Biochemist: The target is a DUF4625 domain-containing protein from Bacteroidota: MKRKTMASIFFMTLPILILSCKKEKADTEKPAIKMNSPTEDAEYKAGETIVFNATFTDNIALSEYDIDIHNGAGHGHGRMMGVWAIEISGELSGIMHIIKKEINIPNDADTGTYHMIVNALDKAGNEAEFEEIDFKIIL

The starting minibinder is: QKNYSKFEIREIVAKMREKNGGGVNFEEVKEMVKSMATIRMRLLLLFLLAFYAPSEEVRKRLMELAKEVNSQ

Co-folded model of the target and the binder:
Amino acid sequence: MKRKTMASIFFMTLPILILSCKKEKADTEKPAIKMNSPTEDAEYKAGETIVFNATFTDNIALSEYDIDIHNGAGHGHGRMMGVWAIEISGELSGIMHIIKKEINIPNDADTGTYHMIVNALDKAGNEAEFEEIDFKIIL
Amino acid sequence: QKNYSKFEIREIVAKMREKNGGGVNFEEVKEMVKSMATIRMRLLLLFLLAFYAPSEEVRKRLMELAKEVNSQ
């Protein structure tokens, strides 16, 4: 009884270790963002359209993305209202998803440098390395 | 570490800005970041502060902190 019990315990622990190795980690790999457009320092006039184009990828499953655009010239100048800013979000799915969006620049948008921040999340909760693209609105 | 909703994070940003006259106290920001449970919460706090930053210098410092948080 005692010797057979010891042999059974040893045999039982081997399968547990194998299962533990198979369950070592949930998805911890970040989703990725490939920016196709706009390019860094792209120039626009007020009233023009930005063509946003990005490819999102994940090893298992994408969940969502966000685009944030805000004007850099408004910092420290006391202009809170009337500065063009926009936040766009949407769902992603699968291991690869291409987002193409037309973003209209208001006709009265201030000239200057704008910051576009793009981020993404997968289904496991991993946050992509966010992208920051600067573009300009000129006369 | 605590979980915060998007609404709670926006309120925290508003209160921090009001307390600091529209400016940024970086010690306070770093302590708040440490108190948040997820990278997503931490990044949302930092992006909101950067959006309302009083100068480009302050915005750049906040975005550098955001890059550090993102690499965790």

Where do they meet?

Structural biologist: Mainly binder helices 3 and 4 cover target strands and loops rich in acids, including Glu64, Asp66, Glu87 and Glu127, beside nonpolar Ile117 and Phe130. All structures and binding effects here are computed and await experimental confirmation. Each variant is compared with the template, the best design so far.

Biochemist: Binder Ala50, in helix 3, has no steady target contact. Would ordering A50L give me a better binder?

Structural biologist: No, a far worse one is predicted, with no reliable placement on the target. The contacts don't explain why.

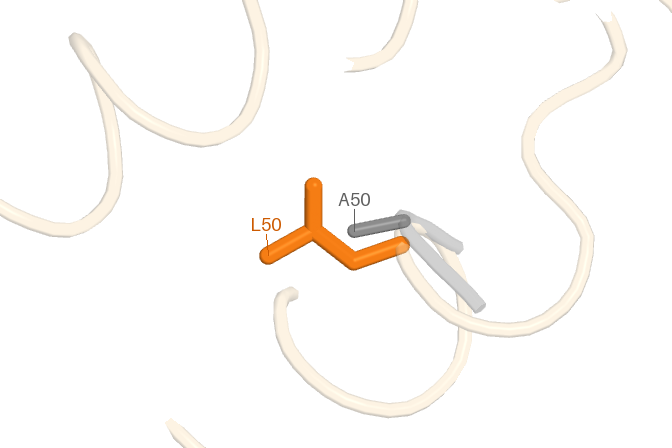
A50L overlaid on the template pose, with no target residue near enough to draw; close-ups show old side chains gray, new ones orange and target residues blue. In every panel, a dashed line is a polar contact in that particular model; some don't hold up in repeat predictions, and the text doesn't count them.

Biochemist: Binder Asn70, in helix 4, hydrogen-bonds to target Lys30 and the Ala128 and Phe130 backbone, and touches Glu129 and Phe130. Would dropping N70T mean missing a better binder?

Structural biologist: No, predicted binding declines, and the pose is uncertain. Threonine probably cannot reproduce the amide's backbone bonds.

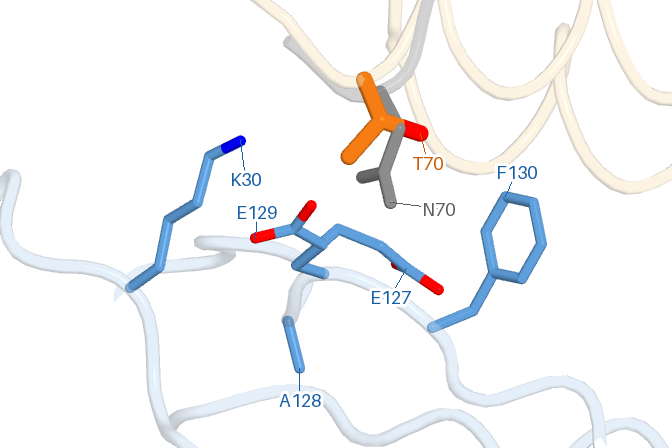
N70T overlaid on the template pose, with target Lys30 and Glu127 through Phe130.

Biochemist: Binder Arg59, in helix 4, hydrogen-bonds to target His115 and pairs with Glu132. What consequence does R59S have?

Structural biologist: Predicted binding becomes much weaker, with no dependable pose. Serine presumably lacks the reach and charge for those partners.

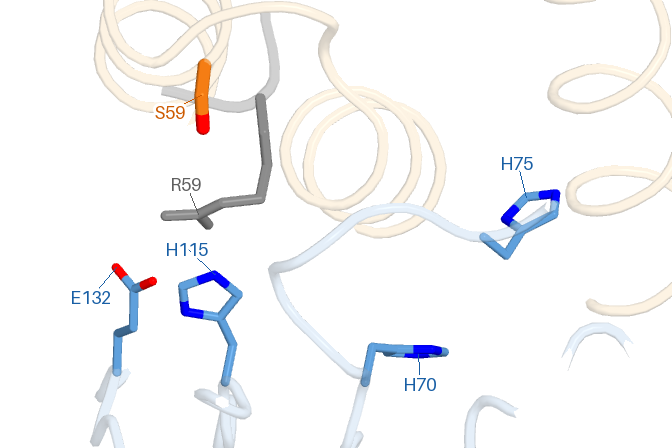
R59S with target His70, His75, His115 and Glu132.

Biochemist: Binder Arg40, in helix 3, forms salt bridges with target Glu64, Asp66 and Glu127 and lies against Leu121. Is R40I a gain or a loss?

Structural biologist: A large predicted loss, leaving the pose unresolved. Isoleucine likely cannot replace arginine's broad, charged tip among those acids.

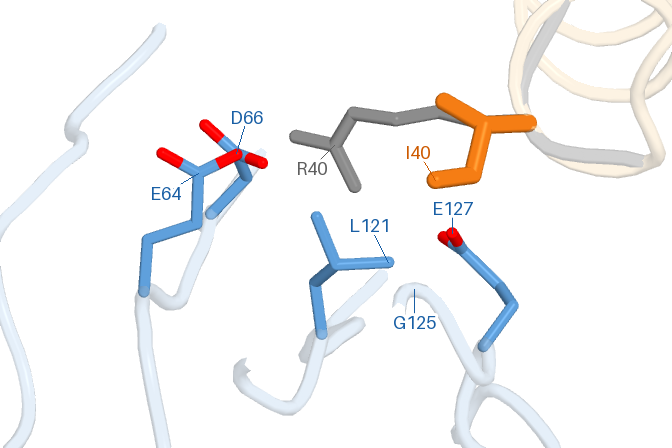
R40I overlaid on the template pose, with target Glu64, Asp66, Leu121 and Glu127.

Biochemist: Binder Leu43, in helix 3, rests against target Glu127. Would L43N give me a better binder?

Structural biologist: No, it is predicted to be far worse and cannot be placed reliably. Polar asparagine may spoil the packing or destabilize the helix.

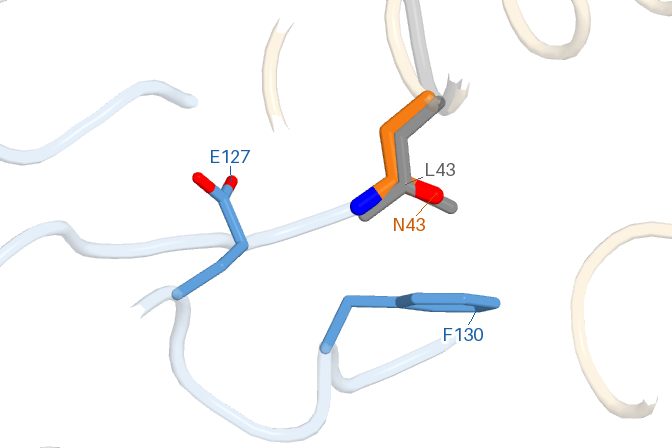
L43N overlaid on the template pose, with target Glu127 and Phe130.

Biochemist: Binder Ile39, a helical turn earlier, also touches target Glu127. Would skipping I39T cost me a better binder?

Structural biologist: No, it is expected to bind about the same, so Ile39 stays. Threonine keeps the contact, perhaps because it is similarly branched.

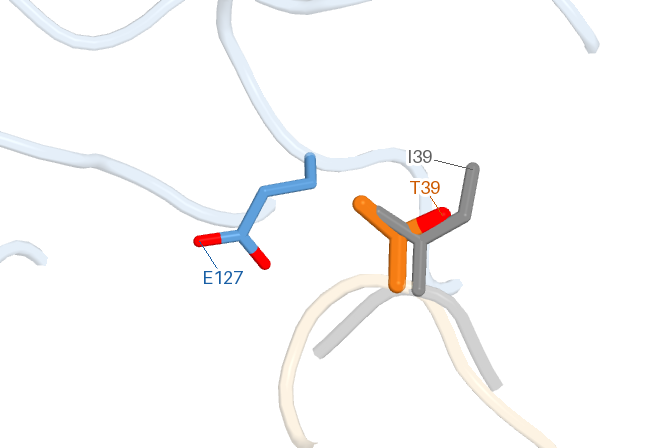
I39T with target Glu127.

Biochemist: Binder Leu48, in helix 3, makes no lasting target contact. What does L48Y do to binding?

Structural biologist: Predicted binding becomes stronger, and this becomes the template. Tyrosine only grazes target Glu87, but binder Lys6 gains a salt bridge to target Asp66, and binder Arg40 a hydrogen bond to target Asn119. The benefit may be indirect.

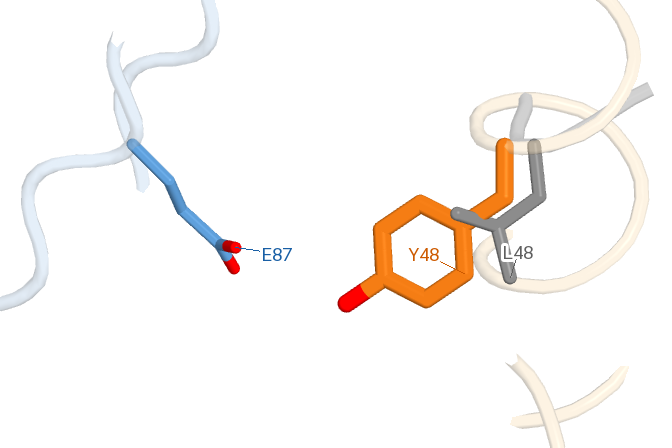
L48Y with target Glu87.

Biochemist: Binder Arg40 now holds target Asn119 as well as the acids. Is R40K a gain or a loss?

Structural biologist: A large predicted loss, without a trustworthy pose. Charge alone seems insufficient: lysine's single amine cannot span partners as arginine's guanidinium does.

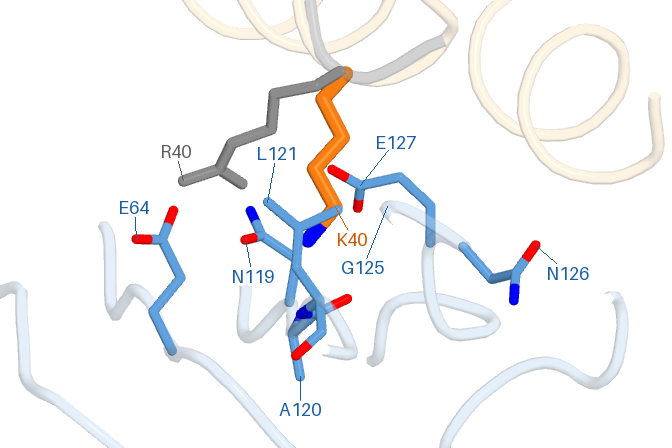
R40K overlaid on the template pose, with target residues including Glu64, Asn119, Leu121 and Glu127.

Biochemist: Binder Ala66, in helix 4, sits against target Phe130. Would ordering A66T get me a better binder?

Structural biologist: No, a much worse one in the prediction, and its placement is unclear. The branched side chain probably crowds the ring.

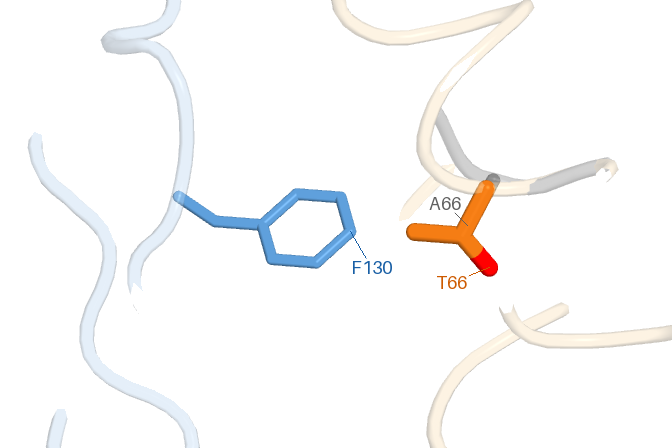
A66T overlaid on the template pose, with target Phe130.

Biochemist: Neighboring binder Lys67 also leans on target Phe130. If I omit K67R, do I miss a better binder?

Structural biologist: Yes, keep it; it is predicted to bind better and becomes the template. Arginine retains the packing and adds a hydrogen bond to the Phe130 backbone, plausibly through its longer reach. Binder Lys6 also gains one to target Ser89.

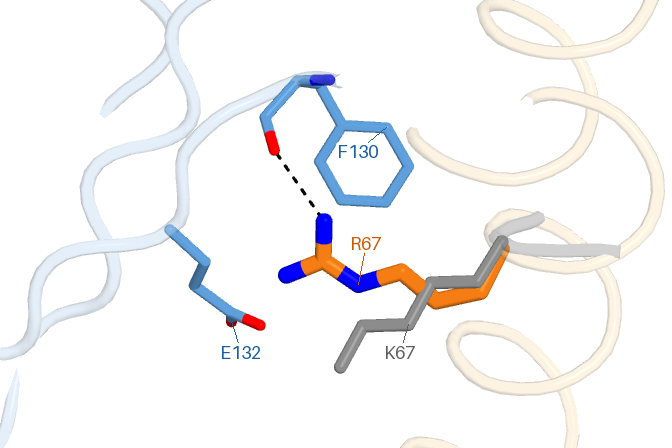
K67R with target Phe130 and Glu132.

Biochemist: Binder Met32, in helix 2, has no regular target partner. How does M32R affect binding?

Structural biologist: Predicted binding is essentially unchanged, so Met32 stays. Arginine finds no partner either, suggesting that added charge does little away from the interface.

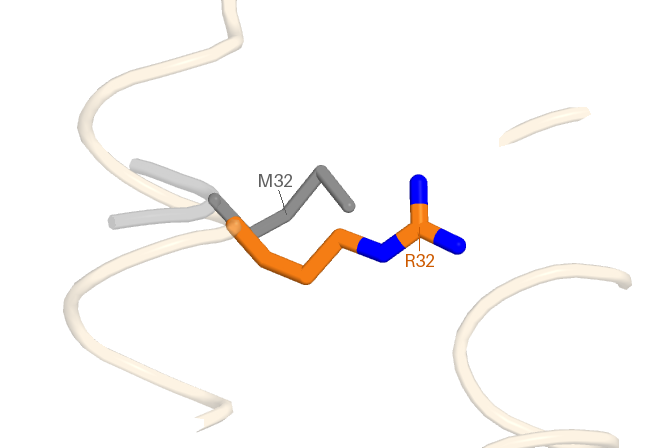
M32R, with no target residue near enough to draw.

Biochemist: In this template, binder Arg40 pairs with target Glu64 and Asp66 and touches Leu121 and Glu127. Is R40V a gain or a loss?

Structural biologist: A large predicted loss, with no convincing pose. Short, uncharged valine cannot form salt bridges, again suggesting this site needs arginine.

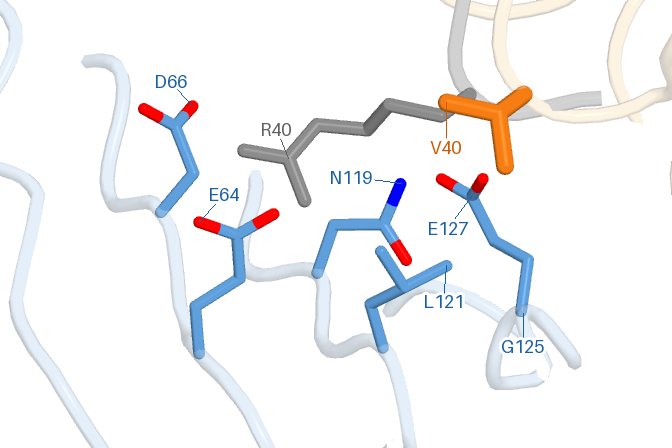
R40V with target Glu64, Asp66, Asn119, Leu121 and Glu127.

Biochemist: Binder Asn70 still bonds to target Lys30 and the Ala128 and Phe130 backbone. Would N70T give a better binder on this template?

Structural biologist: No, a far worse one is predicted. Threonine keeps the Lys30 bond through its main chain and bonds to target Glu129, but loses the bonds to the target backbone, the likely cost. Elsewhere, binder Tyr52 gains contact with target Met80, while binder Lys6 releases target Ser89.

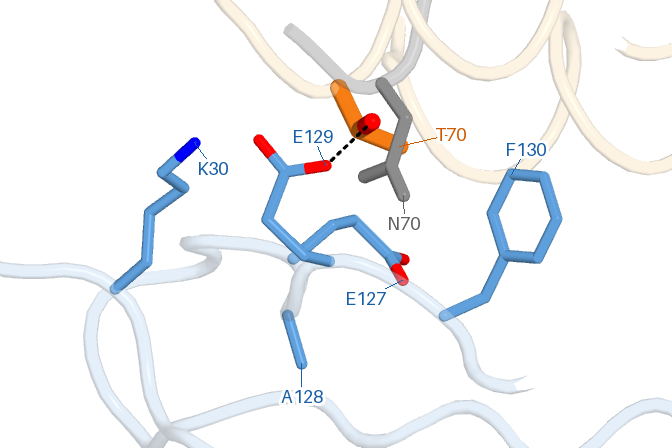
N70T with target Lys30 and Glu127 through Phe130.

Biochemist: Binder Lys6, in helix 1, pairs with target Asp66 and Glu87 and hydrogen-bonds to Ser89. Would dropping K6M mean missing a better binder?

Structural biologist: No, drop it; predicted binding declines sharply. Methionine holds no steady target contact, presumably because it lacks the charged amine.

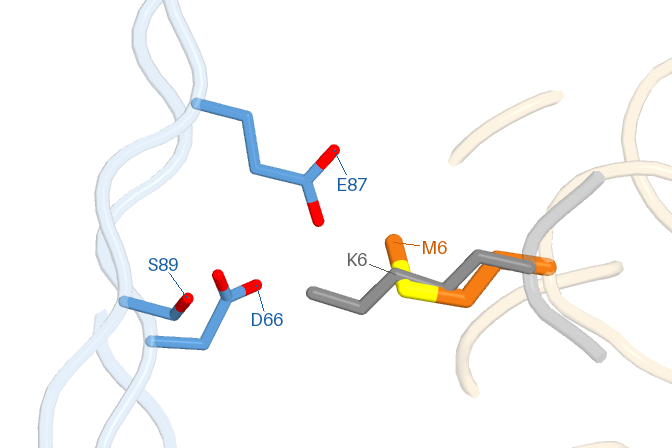
K6M with target Asp66, Glu87 and Ser89.

Biochemist: Binder Phe51, in helix 3, lies against target His70. What consequence does F51R have?

Structural biologist: Predicted binding strengthens, making this the template. Arginine touches target His70 and Ala85 and adds salt bridges to Asp68 and Glu87, probably exploiting charges phenylalanine leaves unpaired. Binder Phe47, Tyr48 and Glu56 gain contacts with target Asn119, Glu87 and His115 respectively, while binder Asn70 loses touch with target Glu129.

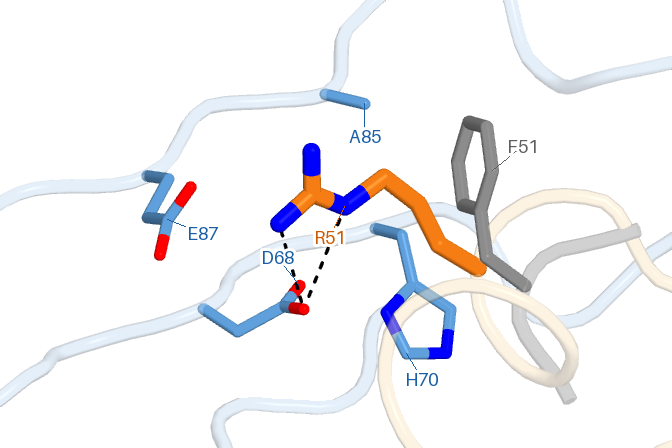
F51R with target Asp68, His70, Ala85 and Glu87.

Biochemist: Binder Glu56, in helix 4, touches target Gly72 and hydrogen-bonds to His115. Is E56D a gain or a loss?

Structural biologist: Neither, by prediction, so Glu56 stays. The shorter aspartate bonds to the target's Ala73 backbone instead, apparently an even trade.

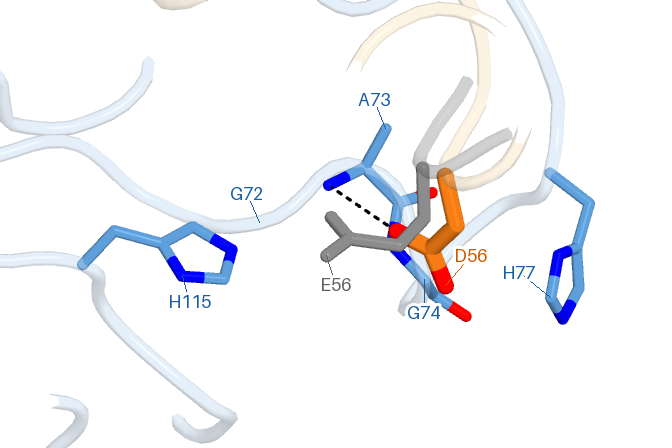
E56D with target Gly72, Ala73, Gly74, His77 and His115.

Biochemist: Which design is best overall?

Structural biologist: The one carrying L48Y, F51R and K67R, predicted to bind far better than the start: QKNYSKFEIREIVAKMREKNGGGVNFEEVKEMVKSMATIRMRLLLLFYLARYAPSEEVRKRLMELAREVNSQ

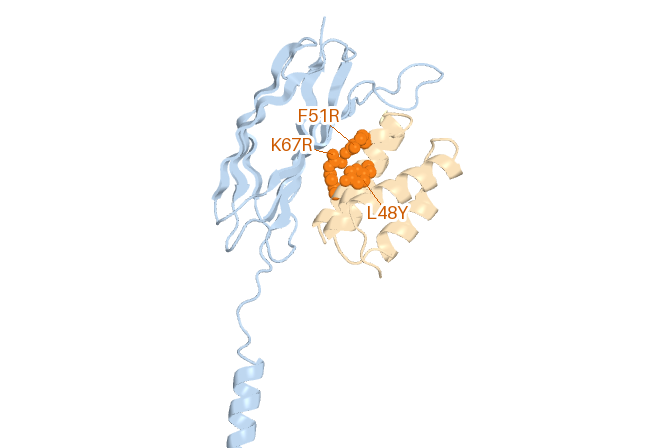
The final complex, target pale blue and binder pale orange, with changed side chains as orange spheres.

Biochemist: What does this target want from a binder?

Structural biologist: The predictions favor long, positive side chains facing its acids: binder Arg40 at target Glu64, Asp66 and Glu127, Lys6 at Asp66 and Glu87, Arg51 at Asp68 and Glu87, and Arg59 and Arg67 at Glu132. Binder Tyr48 ends up hydrogen-bonded to target Glu87.

Around target Phe130, they favor small Ala66 and the backbone-bonding amide of Asn70 on the binder; its Phe47 and Met63, though never varied, supply nonpolar packing. Binder positions 32, 39 and 56 tolerate the edits tried. They argue against replacing binder Arg40, even with lysine, removing the charge at 6 or 59, making 43 polar, enlarging 50 or 66, and threonine at 70.